The binder, an antibody Fv, covered a patch of helix, loop and strand on an EthD family reductase from the Bacteroidota/Chlorobiota group. This surface mixed charged and nonpolar side chains with exposed backbone.

Target sequence, possibly a single domain: MVKLVAMYKTPSDIEMFEKHYFEKHMPLVDVIPGLIKSEVSKLKVLPGTESEYYMMTEMYYEDMDAFNAAMGSPEGKASARDLANFAKNRVDFFLGKVK

Starting Fv: VH: DVQLQESGPSLVKPSQTLSLTCSVTGDSITRLIWSWIRKFPGNRLEYMGFVNHYGTAYYNPSLKSRISITRDTSKNQYYLDLNSVTTEDTATYYCANKQLFYWGQGTLVTVSA VL: DIVLTQSPATLSVTPGNSVSLSCRASQSVGNFFHWYQQKSHESPRLLIKYISTRNSGIPSRFSGSGSGTDFTLSINSVETEDFGMYFCQQGATIPYTFGGGTKLEIK

Predicted starting complex, target first:
């Protein structure tokens, strides 16, 4: 199992960011072929530490082949294009292998 | 292990709303995307739609405004409502995950006067 | 909607012989293509996911192949418990769709 991790940096307007994410972006993600599950976490900074990240999304796929096919699909491309509408240059991506 | 169980009436009259419950055990419904499928007499299968972990739903356009998929996270259940049914809605209804890797046992719903 | 056309509609076979079931998609579905078995009064059982990956607990006599729009389920040395309905399914493009089924029956 593999997962795509999106780490969203703190937006300038949290209310606008969340409205777009849950009303526009998440529906685009939900229809991506091969997506097994997603988990959204709002991040809380531990006392005495700092972080530029506000929210994390973990998106699970069966394997690398399913992930690559999903990202190459029209739905995968549409979700990637939508990032510019609410998180332009404010998101980092990681690909994890679930052990 | 994830297990799914459909429940609801087996007989619904035309023009009424068909309402079904899927009870999920072995995982929280907030972690996956959950769907409804039906199988008509004659072995035709139809993917009806799904609901994500925030309650946002996708519906098959063939069902348009007649369908609603909702959930109750405190009961770990999700629901199908199909409005204005006709005899053509007679089918076995299944709950499943979005990818159709986990299936419930199915429940036959007959629409008849 | 993507139409999946299964052939043949019915396939009669003597146990011990091998068979192939065909499914054609009206457009490319990538690898989001799956095979299910359904026996009377049971829910569909996932056999093969992503064209060729056997689901857990599925005997090695089941195999899947194909690409693009043409897909095949093969059953080597059919056993009596294999008789029933077989469905192909695409999970690439919403709405997801199924083939009309192939009935595998004893000859």
């Amino acid at each position: 199992m593999v997962k795509l991790v999106a780490m969203y940096k703190t937006p300038s307007d949290i209310e606008m960011f969340e409205k777009h994410y849950f009303e526009k972006h998440m529906p685009l993600v939900d229809v991506i072929p091969g997506l097994i599950k997603s988990e959204v976490s709002k991040l809380k900074v531990l006392p005495g530490t700092e972080s530029e990240y506000y929210m994390m999304t973990e998106m699970y796929y069966e394997d690398m082949d399913a992930f690559n096919a999903a990202m190459g699909s029209p739905e995968g491309k549409a979700s990637a294009r939508d990032l510019a509408n609410f998180a332009k240059n404010r998101v980092d991506f990681f690909l994890g292998k679930v052990k | 292990d994830v297990q799914l169980q459909e429940s609801g009436p087996s007989l619904v009259k035309p023009s009424q709303t068909l309402s079904l419950t899927c009870s999920v055990t072995g995982d929280s419904i907030t972690r996956l995307i959950w769907s409804w499928i039906r199988k008509f007499p004659g072995n035709r299968l139809e993917y009806m739609g799904f609901v994500n972990h925030y309650g946002t739903a996708y519906y098959n356009p063939s069902l348009k405004s007649r369908i609603s998929i909702t959930r109750d996270t405190s009961k770990n259940q999700y629901y199908l409502d199909l409005n204005s049914v006709t005899t053509e809605d007679t089918a076995t209804y299944y709950c499943a995950n979005k990818q159709l890797f986990y299936w419930g046992q199915g429940t036959l719903v007959t629409v008849s006067a | 909607d993507i139409v999946l056309t299964q052939s043949p509609a019915t396939l009669s076979v003597t146990p011990g012989n091998s068979v192939s079931l065909s499914c054609r998609a009206s457009q490319s579905v990538g690898n989001f293509f799956h095979w299910y078995q359904q026996k009377s009064h049971e829910s569909p059982r996932l056999l093969i996911k992503y064209i060729s990956t056997r689901n857990s607990g599925i005997p090695s006599r089941f195999s899947g192949s194909g690409s693009g729009t043409d897909f095949t389920l093969s059953i080597n040395s059919v056993e009596t418990e294999d008789f029933g309905m077989y469905f192909c399914q695409q999970g690439a493009t919403i709405p997801y769709t199924f083939g009309g089924g192939t009935k595998l029956e004893i000859k």

Residues were numbered sequentially along each chain, not by an antibody scheme. Binder residues are marked VH or VL, and unmarked residues belong to the target. Initially, VH lay mainly over D30 and the I36–V40 strand, and VL over V31, P33, G34, E62 and the helix bearing A66, A69 and A70. All structures and binding outcomes were computed, and none was measured.

## Trial 1

VH F50->Y was predicted to weaken the interaction greatly. The CDR-H2 phenylalanine had rested against D30, whereas the tyrosine variant could not be docked reliably. The added hydroxyl may have been hard to accommodate there, although no contacts were available to confirm this.

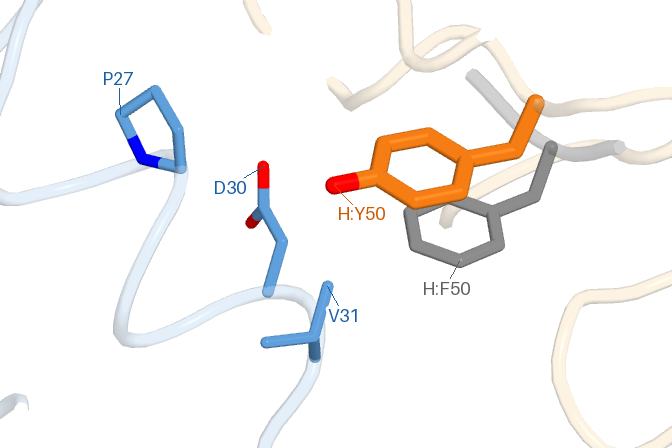
VH F50->Y near P27, D30 and V31, with the old side chain in gray, the new one in orange and target residues in blue. The close-ups each come from a single predicted structure, whose polar contacts are dashed; the text counts only contacts that most of the models share.

## Trial 2

The variant combining VH R31->E, VH N52->K and VL Y96->L bound far worse than the parent sequence, according to the prediction. VH R31 had formed a salt bridge with E39 despite lying near the like-charged K37, VH N52 had hydrogen-bonded to D30, and VL Y96 had grazed V31. No dependable binding geometry emerged, and the three effects could not be separated.

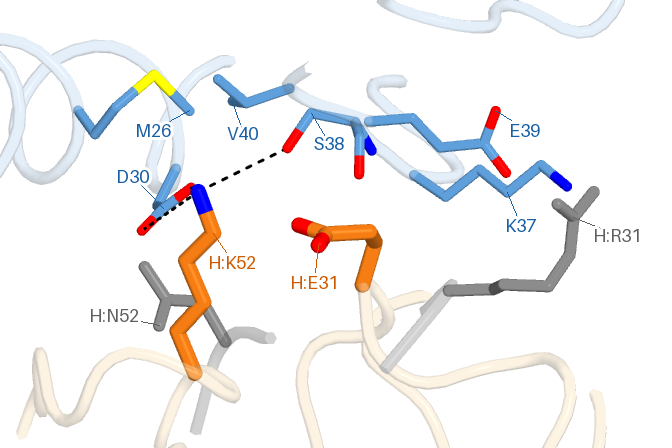
VH N52->K and VH R31->E, shown with M26, D30 and K37–V40.

## Trial 3

Together, VH I33->F, VH F50->Y and VH N52->H were flagged for a possible affinity loss. VH F33 pressed against D30 and L35, which isoleucine had only brushed, and VH Y50 stayed against D30. VH H52 still touched D30 but hydrogen-bonded to S38 instead, while VH T56 gained a bond to D30. These new contacts did not explain the loss, which could not be assigned to any one mutation.

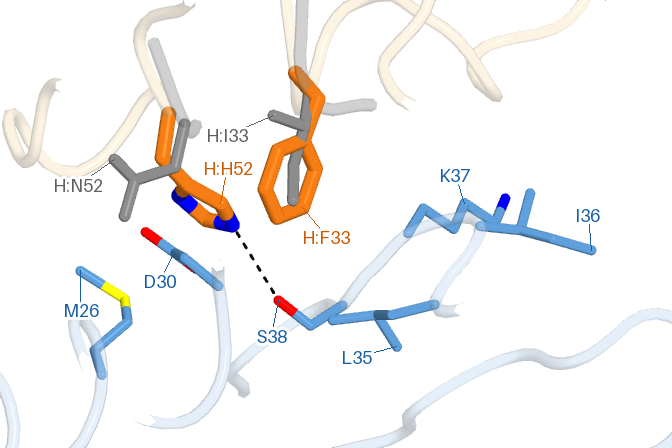
VH N52->H and VH I33->F, shown with M26, D30 and L35–S38.

## Trial 4

The combination of VH R31->P, VH F50->H and VL F32->S amounted to a large predicted setback. The original residues had supplied the E39 salt bridge, a contact with D30 and an aromatic cover over P33, G34, A69 and A70, respectively. The variant's placement was uncertain, and any of the three changes could have been responsible.

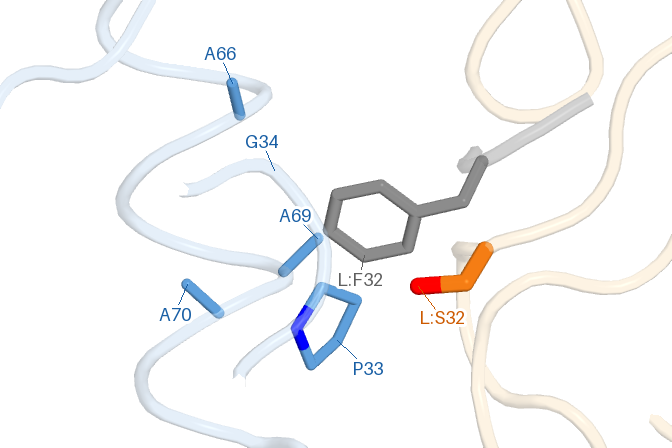
VL F32->S beside P33, G34, A66, A69 and A70.

## Trial 5

VH K98->F sharply weakened the modelled interaction. This CDR-H3 lysine had hydrogen-bonded to the backbone of D30 and I32, and without it no credible complex was obtained. A lysine amine can donate to several carbonyls at the end of a helix, a role that a phenyl ring presumably could not fill.

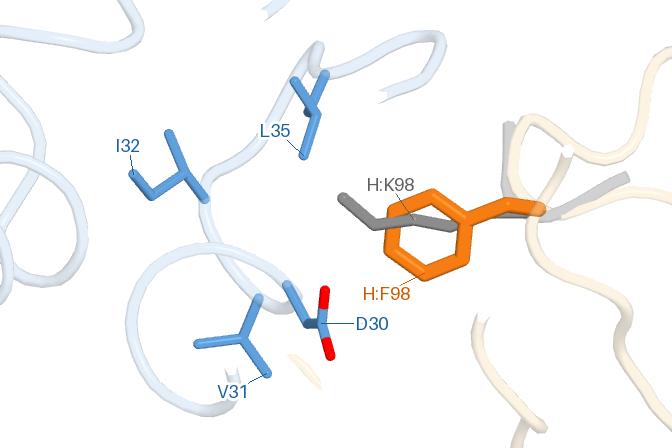
VH K98->F with D30, V31, I32 and L35.

## Trial 6

According to the prediction, the VL F32->R variant bound far worse than the parent sequence. The CDR-L1 ring had covered P33, G34, A69 and A70, but the arginine variant had no well-defined binding mode. These small, nonpolar residues probably offered little to compensate a buried charge.

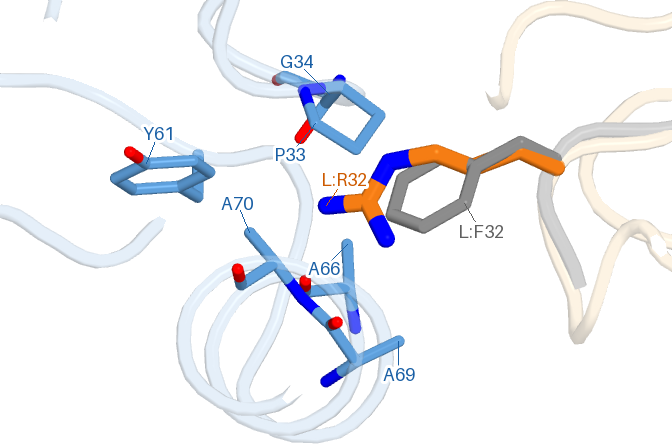
VL F32->R, laid onto the parent complex, near P33, G34, Y61, A66, A69 and A70.

## Trial 7

VL G91->Q was flagged as probably neutral for affinity. Both residues at this CDR-L3 position only skimmed P33. Elsewhere, VH Y54 and VH K98 gained hydrogen bonds to the backbone of V40 and L35, respectively, and VH T56 met P27, while VH N52 lost its packing against D30. The mutation was not retained.

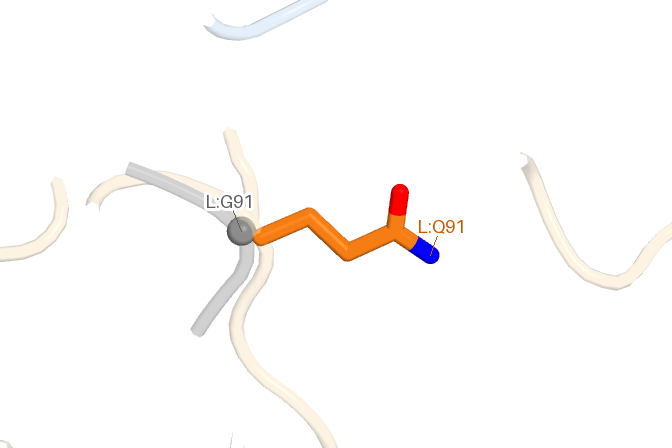
VL G91->Q, with no target residue close enough to draw.

## Trial 8

VH I33->A was a predicted setback. The CDR-H1 isoleucine had lightly touched D30, L35 and I36, whereas alanine made no lasting contact. VH Y58 gained contacts with P27 and D30, including a hydrogen bond to the latter, but VH K98 lost its bond to the I32 backbone. The isoleucine may therefore have helped to position its neighbors.

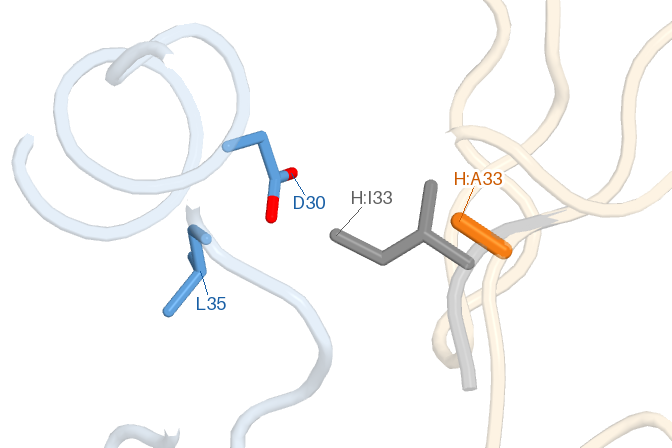
VH I33->A near D30 and L35.

## Trial 9

VL G91->T weakened the computed interaction. Threonine, like glycine, made only marginal contact with P33, so the contacts gave no explanation. Because the larger glutamine had been tolerated, branching close to the backbone seemed a likelier cause than size.

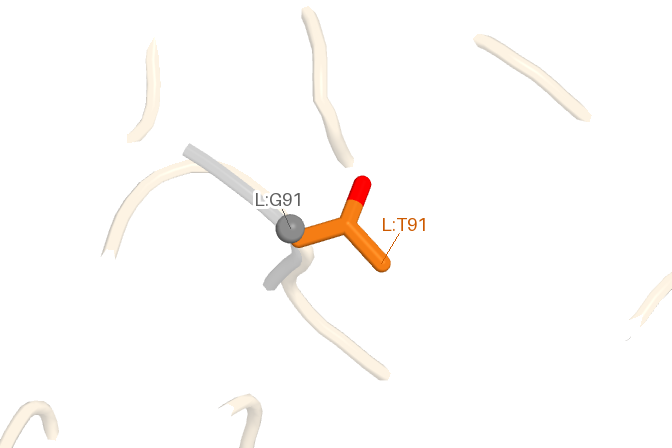
VL G91->T, with no target residue within drawing range.

## Trial 10

The VH H53->N variant was predicted to bind better than the parent sequence. Histidine had leaned on M26 and S38, whereas asparagine hydrogen-bonded to the S38 backbone. VH Y54 gained a bond to the V40 backbone, VH Y58 gained one to D30, and VH I33 met K37, although contacts of VH F50 with D30 and VH Y54 with F22 lapsed. A smaller polar residue may have let CDR-H2 settle against the strand. The variant became the parent sequence.

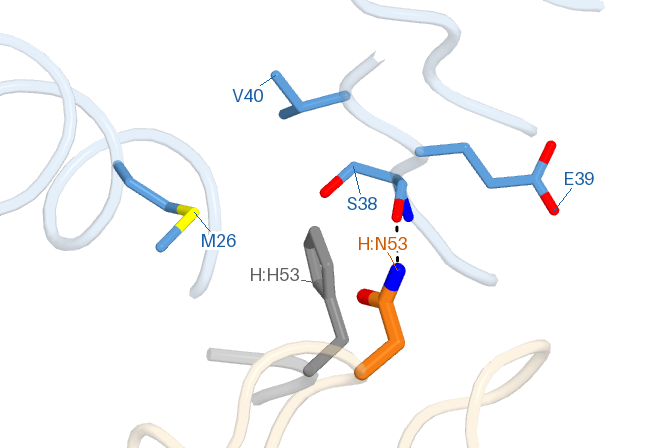
VH H53->N with M26, S38, E39 and V40.

## Trial 11

VH Q99->W was flagged for a large predicted affinity loss. Tryptophan preserved both the contact with I36 and the hydrogen bond to the L35 backbone that glutamine made in this parent. However, VH K98 lost its own bond to L35, and VH I33 left K37, suggesting that the bulky indole disturbed nearby residues.

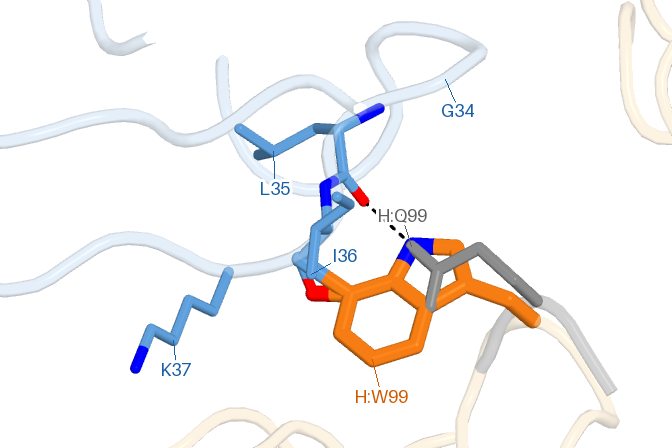
VH Q99->W alongside G34, L35, I36 and K37.

## Trial 12

VH Q99->L was an improvement in the model. Leucine gave up the bond to the L35 backbone and nestled against G34 as well as I36. A medium-sized aliphatic side chain apparently suited this site better than either an amide or an indole. The mutation was carried forward.

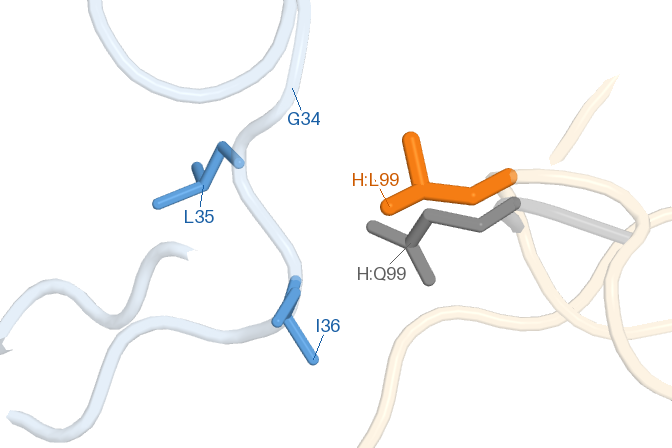
VH Q99->L alongside G34, L35 and I36.

## Trial 13

VL K49->F was predicted to weaken the interaction. This framework lysine had lain against E62 and formed a salt bridge with it. Phenylalanine kept the contact without the charge pairing, whose removal probably accounted for the loss.

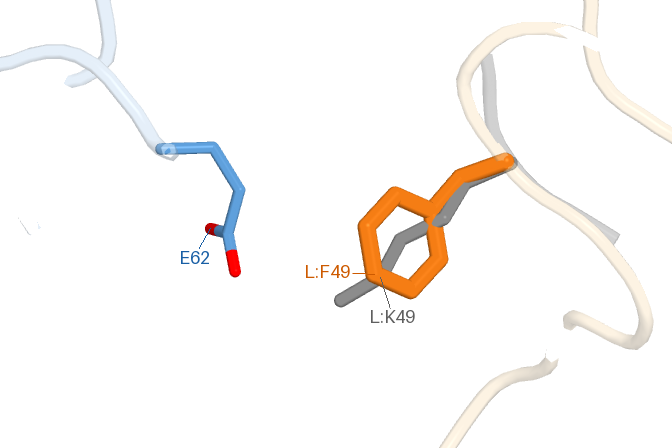
VL K49->F next to E62.

## Trial 14

According to the prediction, the VH I33->K variant bound worse than the parent sequence. Lysine kept the contact with K37 and added a salt bridge to D30. That bridge may not have repaid the cost of confining a charge near K37, or of losing the support of a branched nonpolar side chain.

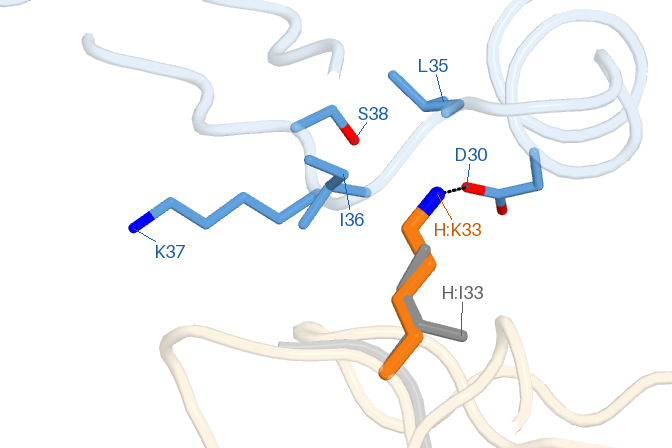
VH I33->K among D30, L35, I36, K37 and S38.

## Trial 15

VL G30->L, VL F33->L and VL T93->R were jointly flagged for a possible affinity gain. VL L30 reached S73, where glycine had made no persistent contact, while VL position 33 remained out of contact. VL R93 lay along P74 and E75 and formed a salt bridge with E75, which threonine had only grazed. The wider footprint plausibly helped, but no mutation was tested alone. All three entered the parent sequence.

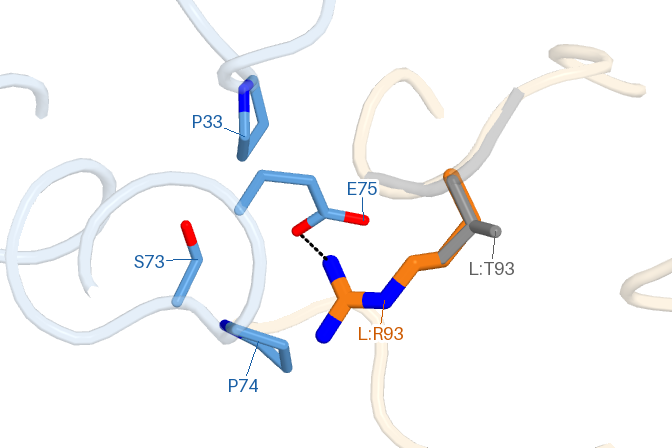
VL T93->R with P33, S73, P74 and E75.

## Trial 16

VH N53->T was a neutral change in the model and was not kept. Threonine lost the S38 backbone bond, and contacts of VH I33 with K37, VH Y54 with the V40 backbone and VH Y58 with P27 also lapsed. In exchange, VH R31 paired with E39, VH F50 met D30 and VH Y54 met F22. The S38 bond thus appeared dispensable when another small polar residue was present.

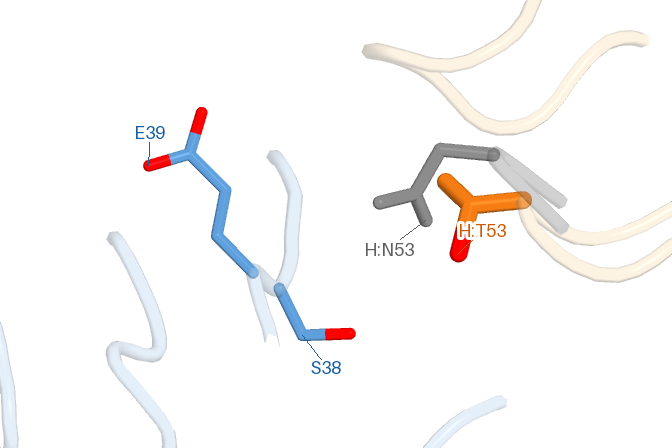
VH N53->T beside S38 and E39.

## Trial 17

VL N31->I strengthened the predicted interaction. Asparagine had only skirted D65, A66 and A69, whereas isoleucine sat firmly against all three, probably because it matched the alanine-rich helix face. VH F50 gained contact with D30 and VH L99 with L35, while VH I33 left K37 and VH Y58 lost its P27 contact and D30 bond. The mutation was retained.

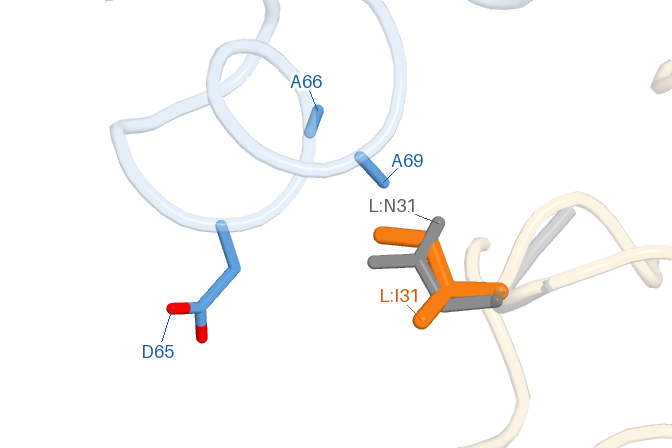
VL N31->I against D65, A66 and A69.

## What the predictions favored

The best design was that of trial 17, carrying VH H53->N and Q99->L with VL G30->L, N31->I, F33->L and T93->R. It had a confidently modelled interface and was predicted to bind far better than the starting Fv.

Final Fv: VH: DVQLQESGPSLVKPSQTLSLTCSVTGDSITRLIWSWIRKFPGNRLEYMGFVNNYGTAYYNPSLKSRISITRDTSKNQYYLDLNSVTTEDTATYYCANKLLFYWGQGTLVTVSA VL: DIVLTQSPATLSVTPGNSVSLSCRASQSVLIFLHWYQQKSHESPRLLIKYISTRNSGIPSRFSGSGSGTDFTLSINSVETEDFGMYFCQQGARIPYTFGGGTKLEIK

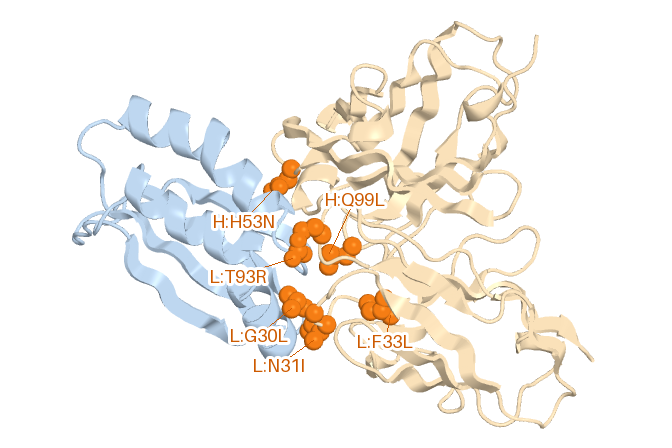
The final complex, with the target in pale blue, the binder in pale orange and the side chains that differ from the start as orange spheres.

At the center of the site, the predictions favored hydrogen-bond donors: VH K98 for the backbone of D30, I32 and L35, and VH N52 for D30, although the latter was never varied alone. Along the strand, they favored a small polar residue at VH position 53, beside VH Y54 on M26 and V40. Nonpolar contact came from VH L99 over G34–I36, VL F32 over P33, G34, A69 and A70, and VL I31 on the neighboring helix face. At the rim, positive charges faced the glutamates, with VL K49 at E62 and, on less direct evidence, VL R93 at E75.

The predictions also favored keeping VH I33 and VH F50. They disfavored aromatic replacements for VH K98 or VL K49, tryptophan at VH position 99, threonine at VL position 91, and positive charge at VL position 32 or VH position 33, even where that charge added a salt bridge.